Student: The target is 4-carboxymuconolactone decarboxylase from Actinomycetes: MKTFSGYEMSTRAAAGREVYARNFGVDAAEVERIMTEHAGAAFTREAYEAAGGPGWQSPALTDRERSIAVISALVALNVTDGRLSTYLALARRTGIDEEGLTALMILLSAYLGQPYTSLAMEAVRRTAGLDVGSSTGSAAN

The starting binder is a 113-residue nanobody: QVQLQESGGGLVQAGGSLRLSCAASGNSLSYYNTGWYRQAPGKEREFVAAINFLGGTKYADSVKGRFTISRDNAKNTVYLQMNSLKPEDTAVYYCASDDGKYWGQGTQVTVSS

Co-folded model of the target and the binder:
Amino acid sequence: MKTFSGYEMSTRAAAGREVYARNFGVDAAEVERIMTEHAGAAFTREAYEAAGGPGWQSPALTDRERSIAVISALVALNVTDGRLSTYLALARRTGIDEEGLTALMILLSAYLGQPYTSLAMEAVRRTAGLDVGSSTGSAAN
Amino acid sequence: QVQLQESGGGLVQAGGSLRLSCAASGNSLSYYNTGWYRQAPGKEREFVAAINFLGGTKYADSVKGRFTISRDNAKNTVYLQMNSLKPEDTAVYYCASDDGKYWGQGTQVTVSS
Repeated sequence: MKTFSGYEMSTRAAAGREVYARNFGVDAAEVERIMTEHAGAAFTREAYEAAGGPGWQSPALTDRERSIAVISALVALNVTDGRLSTYLALARRTGIDEEGLTALMILLSAYLGQPYTSLAMEAVRRTAGLDVGSSTGSAAN
Repeated sequence: QVQLQESGGGLVQAGGSLRLSCAASGNSLSYYNTGWYRQAPGKEREFVAAINFLGGTKYADSVKGRFTISRDNAKNTVYLQMNSLKPEDTAVYYCASDDGKYWGQGTQVTVSS
């Protein structure tokens, strides 16, 4: 049995930390420091275990499909800050263009109503041409 | 709602350094992506640097290696350390947060040759 202070990260948790590192464009040590600062060590460890599980690891979904699912959940919860922007960037990196993101927001508006989806659409437009966490960006605005 | 206030601009000789600060009030920057943009007279505003809420950074090619963006969540402030300044860095520098939803008033940086 491992204590928290002496705990070696499980293979699943290590894979989950790498999912966060990849999605946010941050090295694994910085992910751990910042997530622990935001949410504490215990919550962060459970978040790694979840991300290291089949949701992000199963070959039954692609990261493109995962990005659509996560974006939809964030929009439904009215989370439109950097958390949404990150998954918009993942969607773009996996091949969803601006027409596709617009179509997604139109689709969601039928189920969530336009006030929530218009906030998300504003985020889509603000982040167009950006690649959050990429090594370089010739952003047009 | 968040209000952004830039500071640290001024006149500096080529080769010099400045540190810009973007202090936020009204809400925490903890979950926002924050960046710096600049606009020289007669030119379009251009991207300089950004830091996402987990600390990932991105730089325009023209400043890479000379400028460093950082954040201090305890002070609710984002910084731009500008080293090896050149006359072409002369511009009004704007802080923008939440991927451009909130903007500061700007601070003038002038680099003399």

How does it sit on the target?

Tutor: It has no reliably predicted placement. Every structure and outcome here is computed, and none has been tested experimentally. Numbering runs sequentially along each chain rather than following an antibody scheme.

Student: The first round is F53W in CDR2, with no dependable old contacts to go on. What would you expect it to do to binding?

Tutor: Probably strengthen it greatly, so it becomes the parent sequence, the design that further replacements build on. W53 lies against target F24, H38, G82 and R83 and hydrogen-bonds to the G82 backbone. Its larger ring system, with an NH that phenylalanine lacks, plausibly anchors the loop.

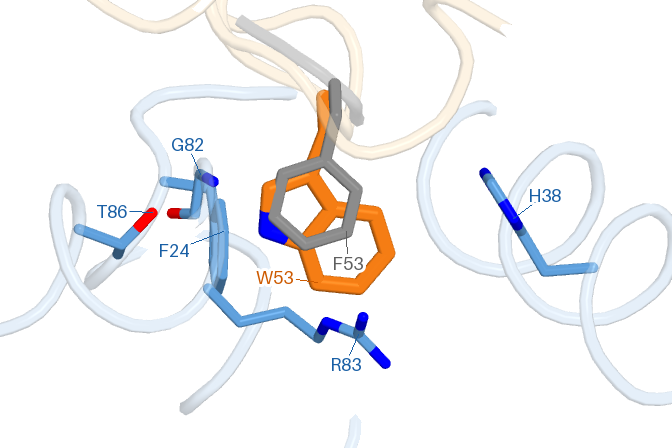
F53W is shown with target F24, H38, G82, R83 and T86, the old side chain gray, the new one orange and the target's residues blue. Only one of the repeated predictions is pictured each time, with dashes for its possible hydrogen bonds; the text goes by what most predictions agree on, which may be fewer bonds.

Student: Nearby G55 only grazes target V26 and I34. How would you characterise the outcome of G55H?

Tutor: Improved binding is predicted, and it is kept. H55 rests on target I34, perhaps supplying surface that glycine cannot. The pose also shifts: binder Y31 meets target D81, while binder N52 and L54 lose contacts with target F24 and M35, respectively.

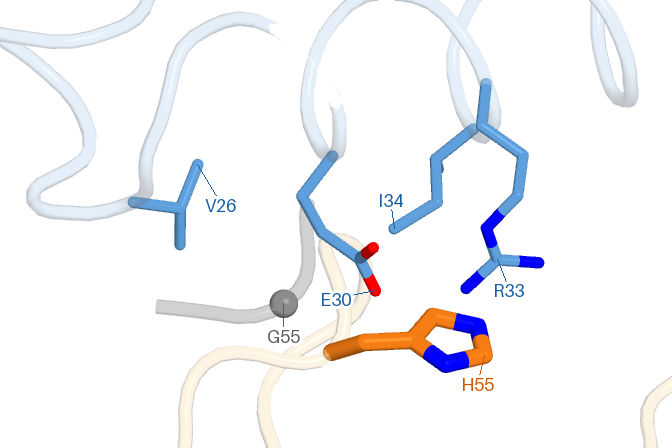
G55H is shown with target V26, E30, R33 and I34.

Student: N33 in CDR1 brushes target G82 and S85. Does N33W weaken or strengthen the association?

Tutor: It weakens it sharply in the prediction, so N33 stays. No credible pose remains, possibly because tryptophan is too bulky here.

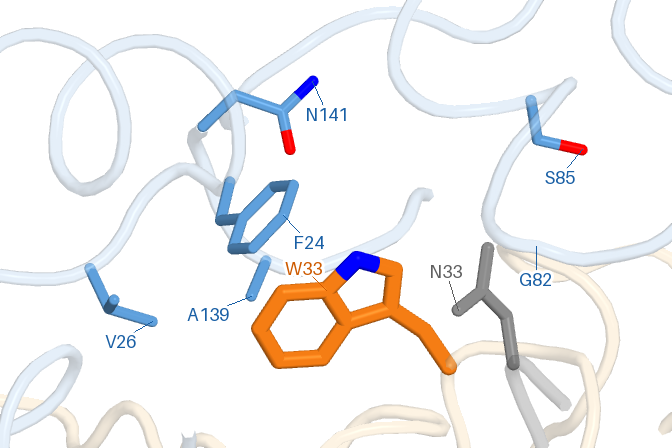
N33W is shown with target F24, V26, G82 and S85.

Student: In CDR1, Y31 touches target H38, D81 and R83 and shares a backbone hydrogen bond with G82, while binder Y32 touches target D81. Would Y31L/Y32F compromise the hold?

Tutor: Yes, severely by prediction, and both are dropped. L31 retains only target H38 and the backbone bond, and F32 still meets target D81. In the shifted pose, binder N52 regains a hydrogen bond, but W53 loses those to target G82 and T86. Neither replacement can be blamed alone.

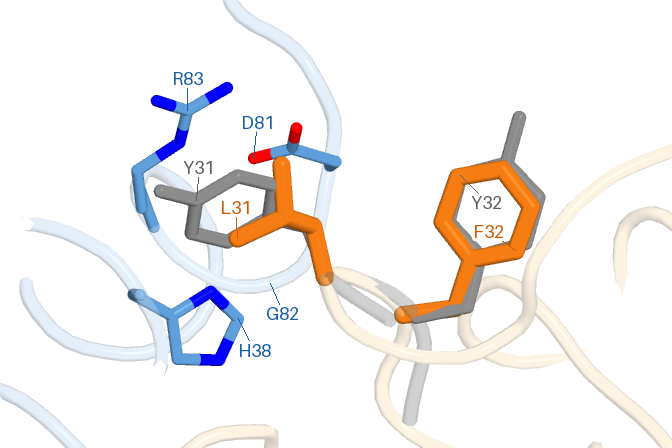
Y31L/Y32F is shown with target H38, D81, G82 and R83.

Student: Binder H55 rests on target I34, and D98 in CDR3 makes a salt bridge and a backbone hydrogen bond with target R126. Is H55W/D98E an upgrade?

Tutor: No, it's a predicted downgrade, and the parent sequence stands. W55 reaches target I34, E37 and H38, E98 preserves the R126 links, and a shift lets binder W53's backbone bond to target H38. These contacts don't explain the decline.

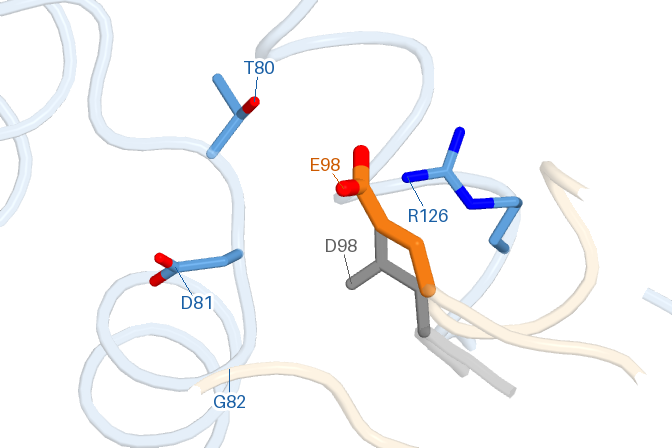
D98E is shown with target T80, D81, G82 and R126.

Student: N52 in CDR2 has no stable contact with the target. What, if anything, should N52T do?

Tutor: It is expected to strengthen binding and is carried forward. T52 merely skims target V132, so the benefit may lie in how this small, branched residue shapes the loop.

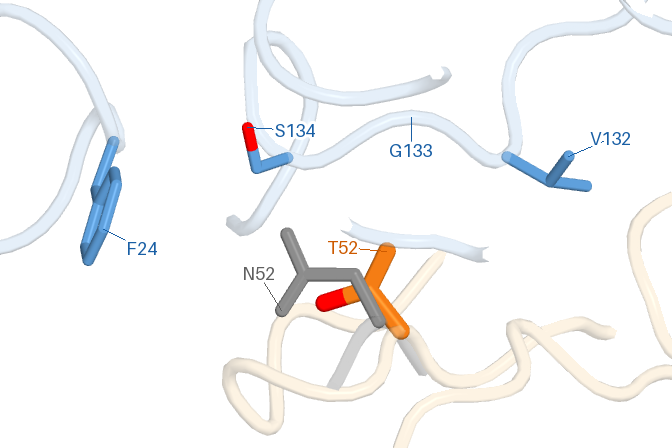
N52T is shown with target F24, V132, G133 and S134.

Student: L54 in CDR2 sits against target F24 and I34. What is the outcome of L54P?

Tutor: Badly impaired binding is predicted, so it is discarded. The binder no longer finds a dependable placement. Proline restricts the backbone and removes its NH, which could distort the loop beside W53.

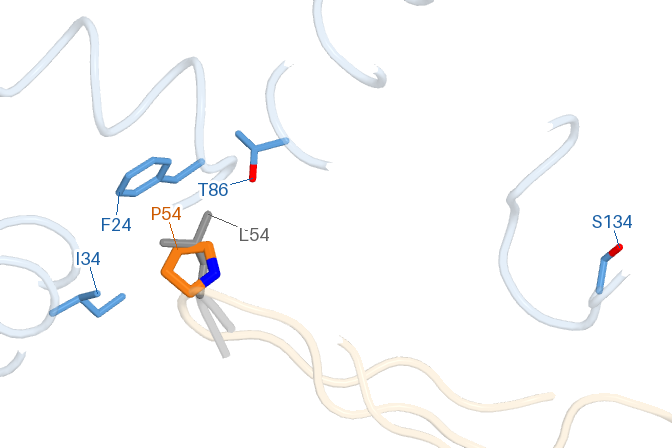
L54P is shown with target F24, I34, T86 and S134.

Student: Binder W53 contacts target F24, H38, G82 and R83, with hydrogen bonds to G82 and T86. Does W53T strengthen or weaken the association?

Tutor: It greatly weakens the modelled association, and W53 stays. No trustworthy pose emerges, presumably because threonine is too small to fill the ring's place.

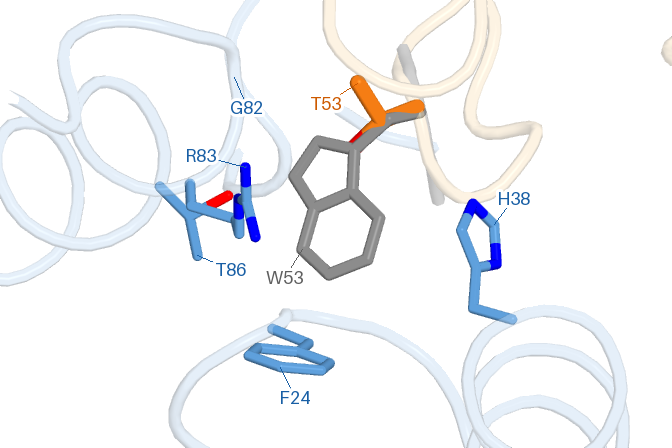
W53T is laid onto the earlier design's pose, with target F24, H38, G82, R83 and T86.

Student: Binder Y31 still lies against target H38, D81 and R83. Would Y31N loosen the hold?

Tutor: Yes, a large loss is predicted, so tyrosine remains. N31 keeps the backbone bond to target G82 and hydrogen-bonds to R83, but the packing disappears, and binder W53 slips off target F24. The aromatic ring seems worth more than an added polar link.

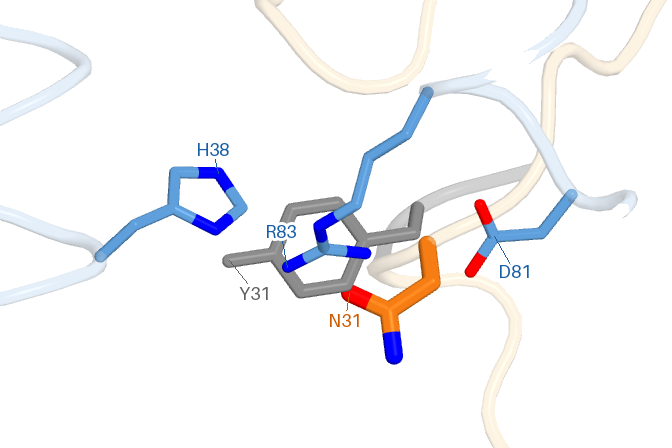
Y31N is shown with target H38, D81 and R83.

Student: Binder W53 has both ring packing and hydrogen bonds to target G82 and T86. Is the reversal W53F an upgrade on this parent sequence?

Tutor: No, it's a computed downgrade and is set aside. The pose moves, and F53 touches only target G82 and R83, without those bonds. Aromatic character apparently does only part of tryptophan's job.

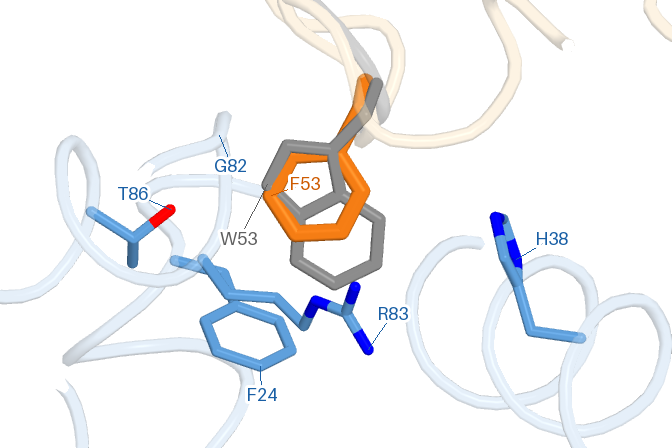
W53F is shown with target F24, H38, G82, R83 and T86.

Student: With binder L54 against target F24 and I34, what would you expect L54F to do?

Tutor: Probably nothing much to predicted binding, so L54 is retained. F54 spreads over target F24, V26, V31, I34 and M35, but the binder shifts and its S30 loses a backbone hydrogen bond to target H38. Gains and losses may cancel.

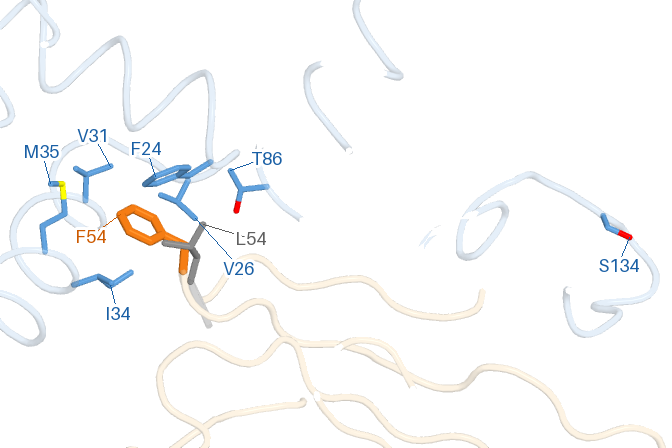
L54F is shown with target F24, V26, V31, I34 and M35.

Student: From those same leucine contacts, how would you characterise L54M?

Tutor: Predicted binding improves, and M54 joins the parent sequence. It touches target F24, I34 and M35, although the pose shifts and binder S30 again loses its bond. A flexible chain may fit this hydrophobic patch more comfortably than branched leucine or a rigid ring.

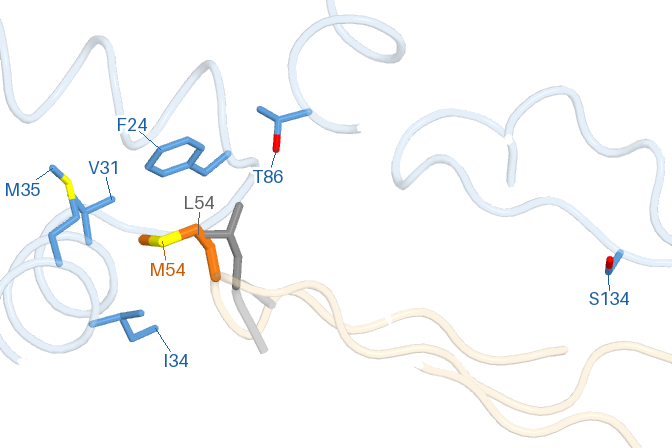
L54M is shown with target F24, V31, I34 and M35.

Student: Binder T52 now makes no lasting target contact. Does T52L weaken or strengthen the association?

Tutor: It is predicted to weaken it, so T52 stays. L52 finds no steady partner either, and binder M54 moves off target M35. The effect looks indirect, perhaps because the loop accommodates threonine better than leucine or asparagine.

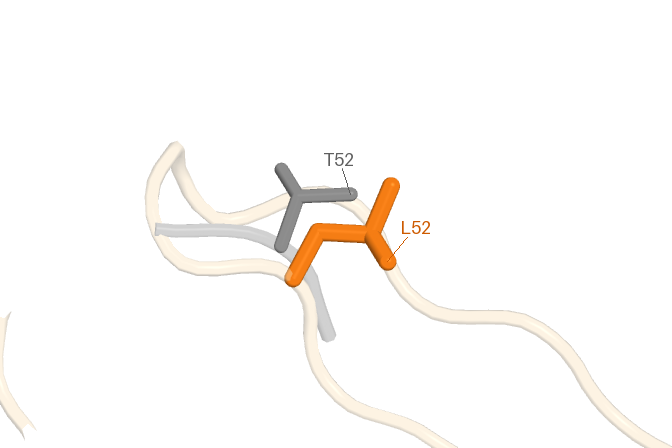
T52L is shown with no target residue near enough to draw.

Student: S30 in CDR1 lightly touches target H38, and K58 in CDR2 rests on target S135. Would S30R/K58T compromise the hold?

Tutor: Unlikely; the hold is expected to tighten, and both are kept. R30 lies against target H38, T58 has no stable contact, and binder M54 leaves target M35 as the pose adjusts. Arginine's reach may help, but the replacements' effects cannot be separated.

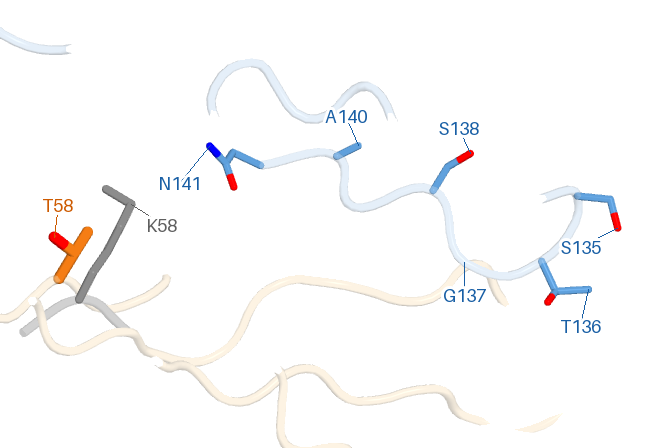
K58T is shown with target S135, T136, G137 and S138.

Student: K101 in CDR3 lies against target R126, though both are positive. Is K101G an upgrade?

Tutor: No, it's a modelled downgrade, and lysine stays. The pose shifts, and G101 hardly reaches target R126. The packing of lysine's long chain may outweigh the repulsion.

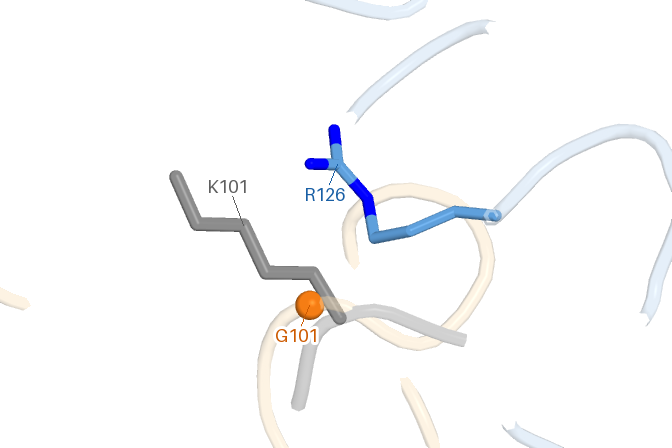
K101G is shown with target R126.

Student: Given that same contact with target R126, what should K101S do?

Tutor: It is expected to weaken binding and is dropped. S101 hydrogen-bonds to target R126 in a shifted pose, but that apparently cannot make up for the lost packing.

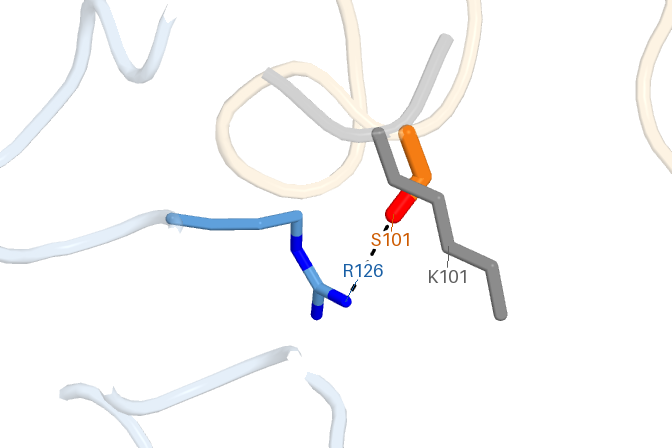
K101S is shown with target R126.

Student: Binder D98 still has its salt bridge and backbone bond to target R126. What is the outcome of D98E alone?

Tutor: Impaired binding is predicted, so D98 remains. Both links survive, leaving no clear explanation, though the longer side chain may fit less well. This could account for the H55W/D98E decline, so the effect of H55W alone is unknown.

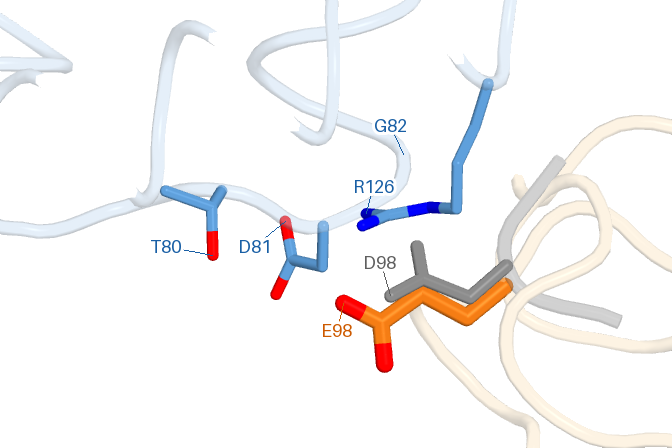
D98E is shown with target T80, D81, G82 and R126.

Student: Which design comes out best overall?

Tutor: The one carrying S30R/N52T/F53W/L54M/G55H/K58T, with a confidently modelled interface and far better predicted binding than the start: QVQLQESGGGLVQAGGSLRLSCAASGNSLRYYNTGWYRQAPGKEREFVAAITWMHGTTYADSVKGRFTISRDNAKNTVYLQMNSLKPEDTAVYYCASDDGKYWGQGTQVTVSS

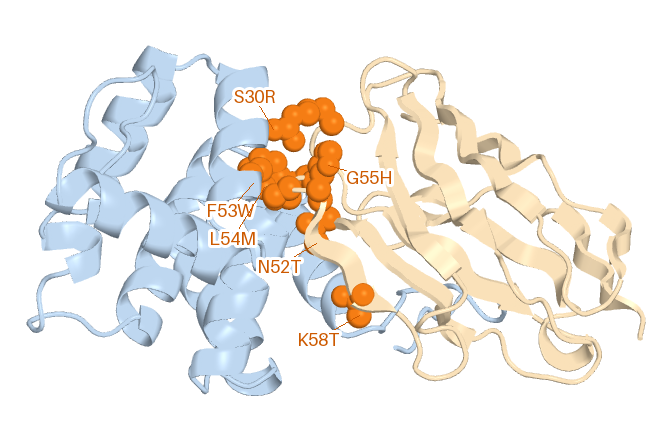
The whole final complex is shown with the target pale blue, the binder pale orange and side chains that differ from the start as orange spheres.

Student: What does this target want from a binder?

Tutor: The predictions favor aromatic packing around target D81, G82 and R83, supplied by binder Y31, Y32 and especially W53, which also reaches target F24 and hydrogen-bonds to G82 and T86. Target F24 and I34 suit a flexible hydrophobic residue at binder position 54, with H55 alongside. Target R126 is best served by binder D98's short acidic chain and K101's long one.

Binder T52 seems to help indirectly, and R30 and T58 are supported only as a pair. Binder D99 meets target S85 and T127, and framework R45 meets target G137, but their importance is untested.

The predictions argue against tryptophan at binder position 33, proline at 54, leucine at 52, glutamate at 98, and smaller residues at 31, 53 or 101. They favor side chains that fit while preserving the aromatic anchor, since extra contacts alone do not ensure a gain.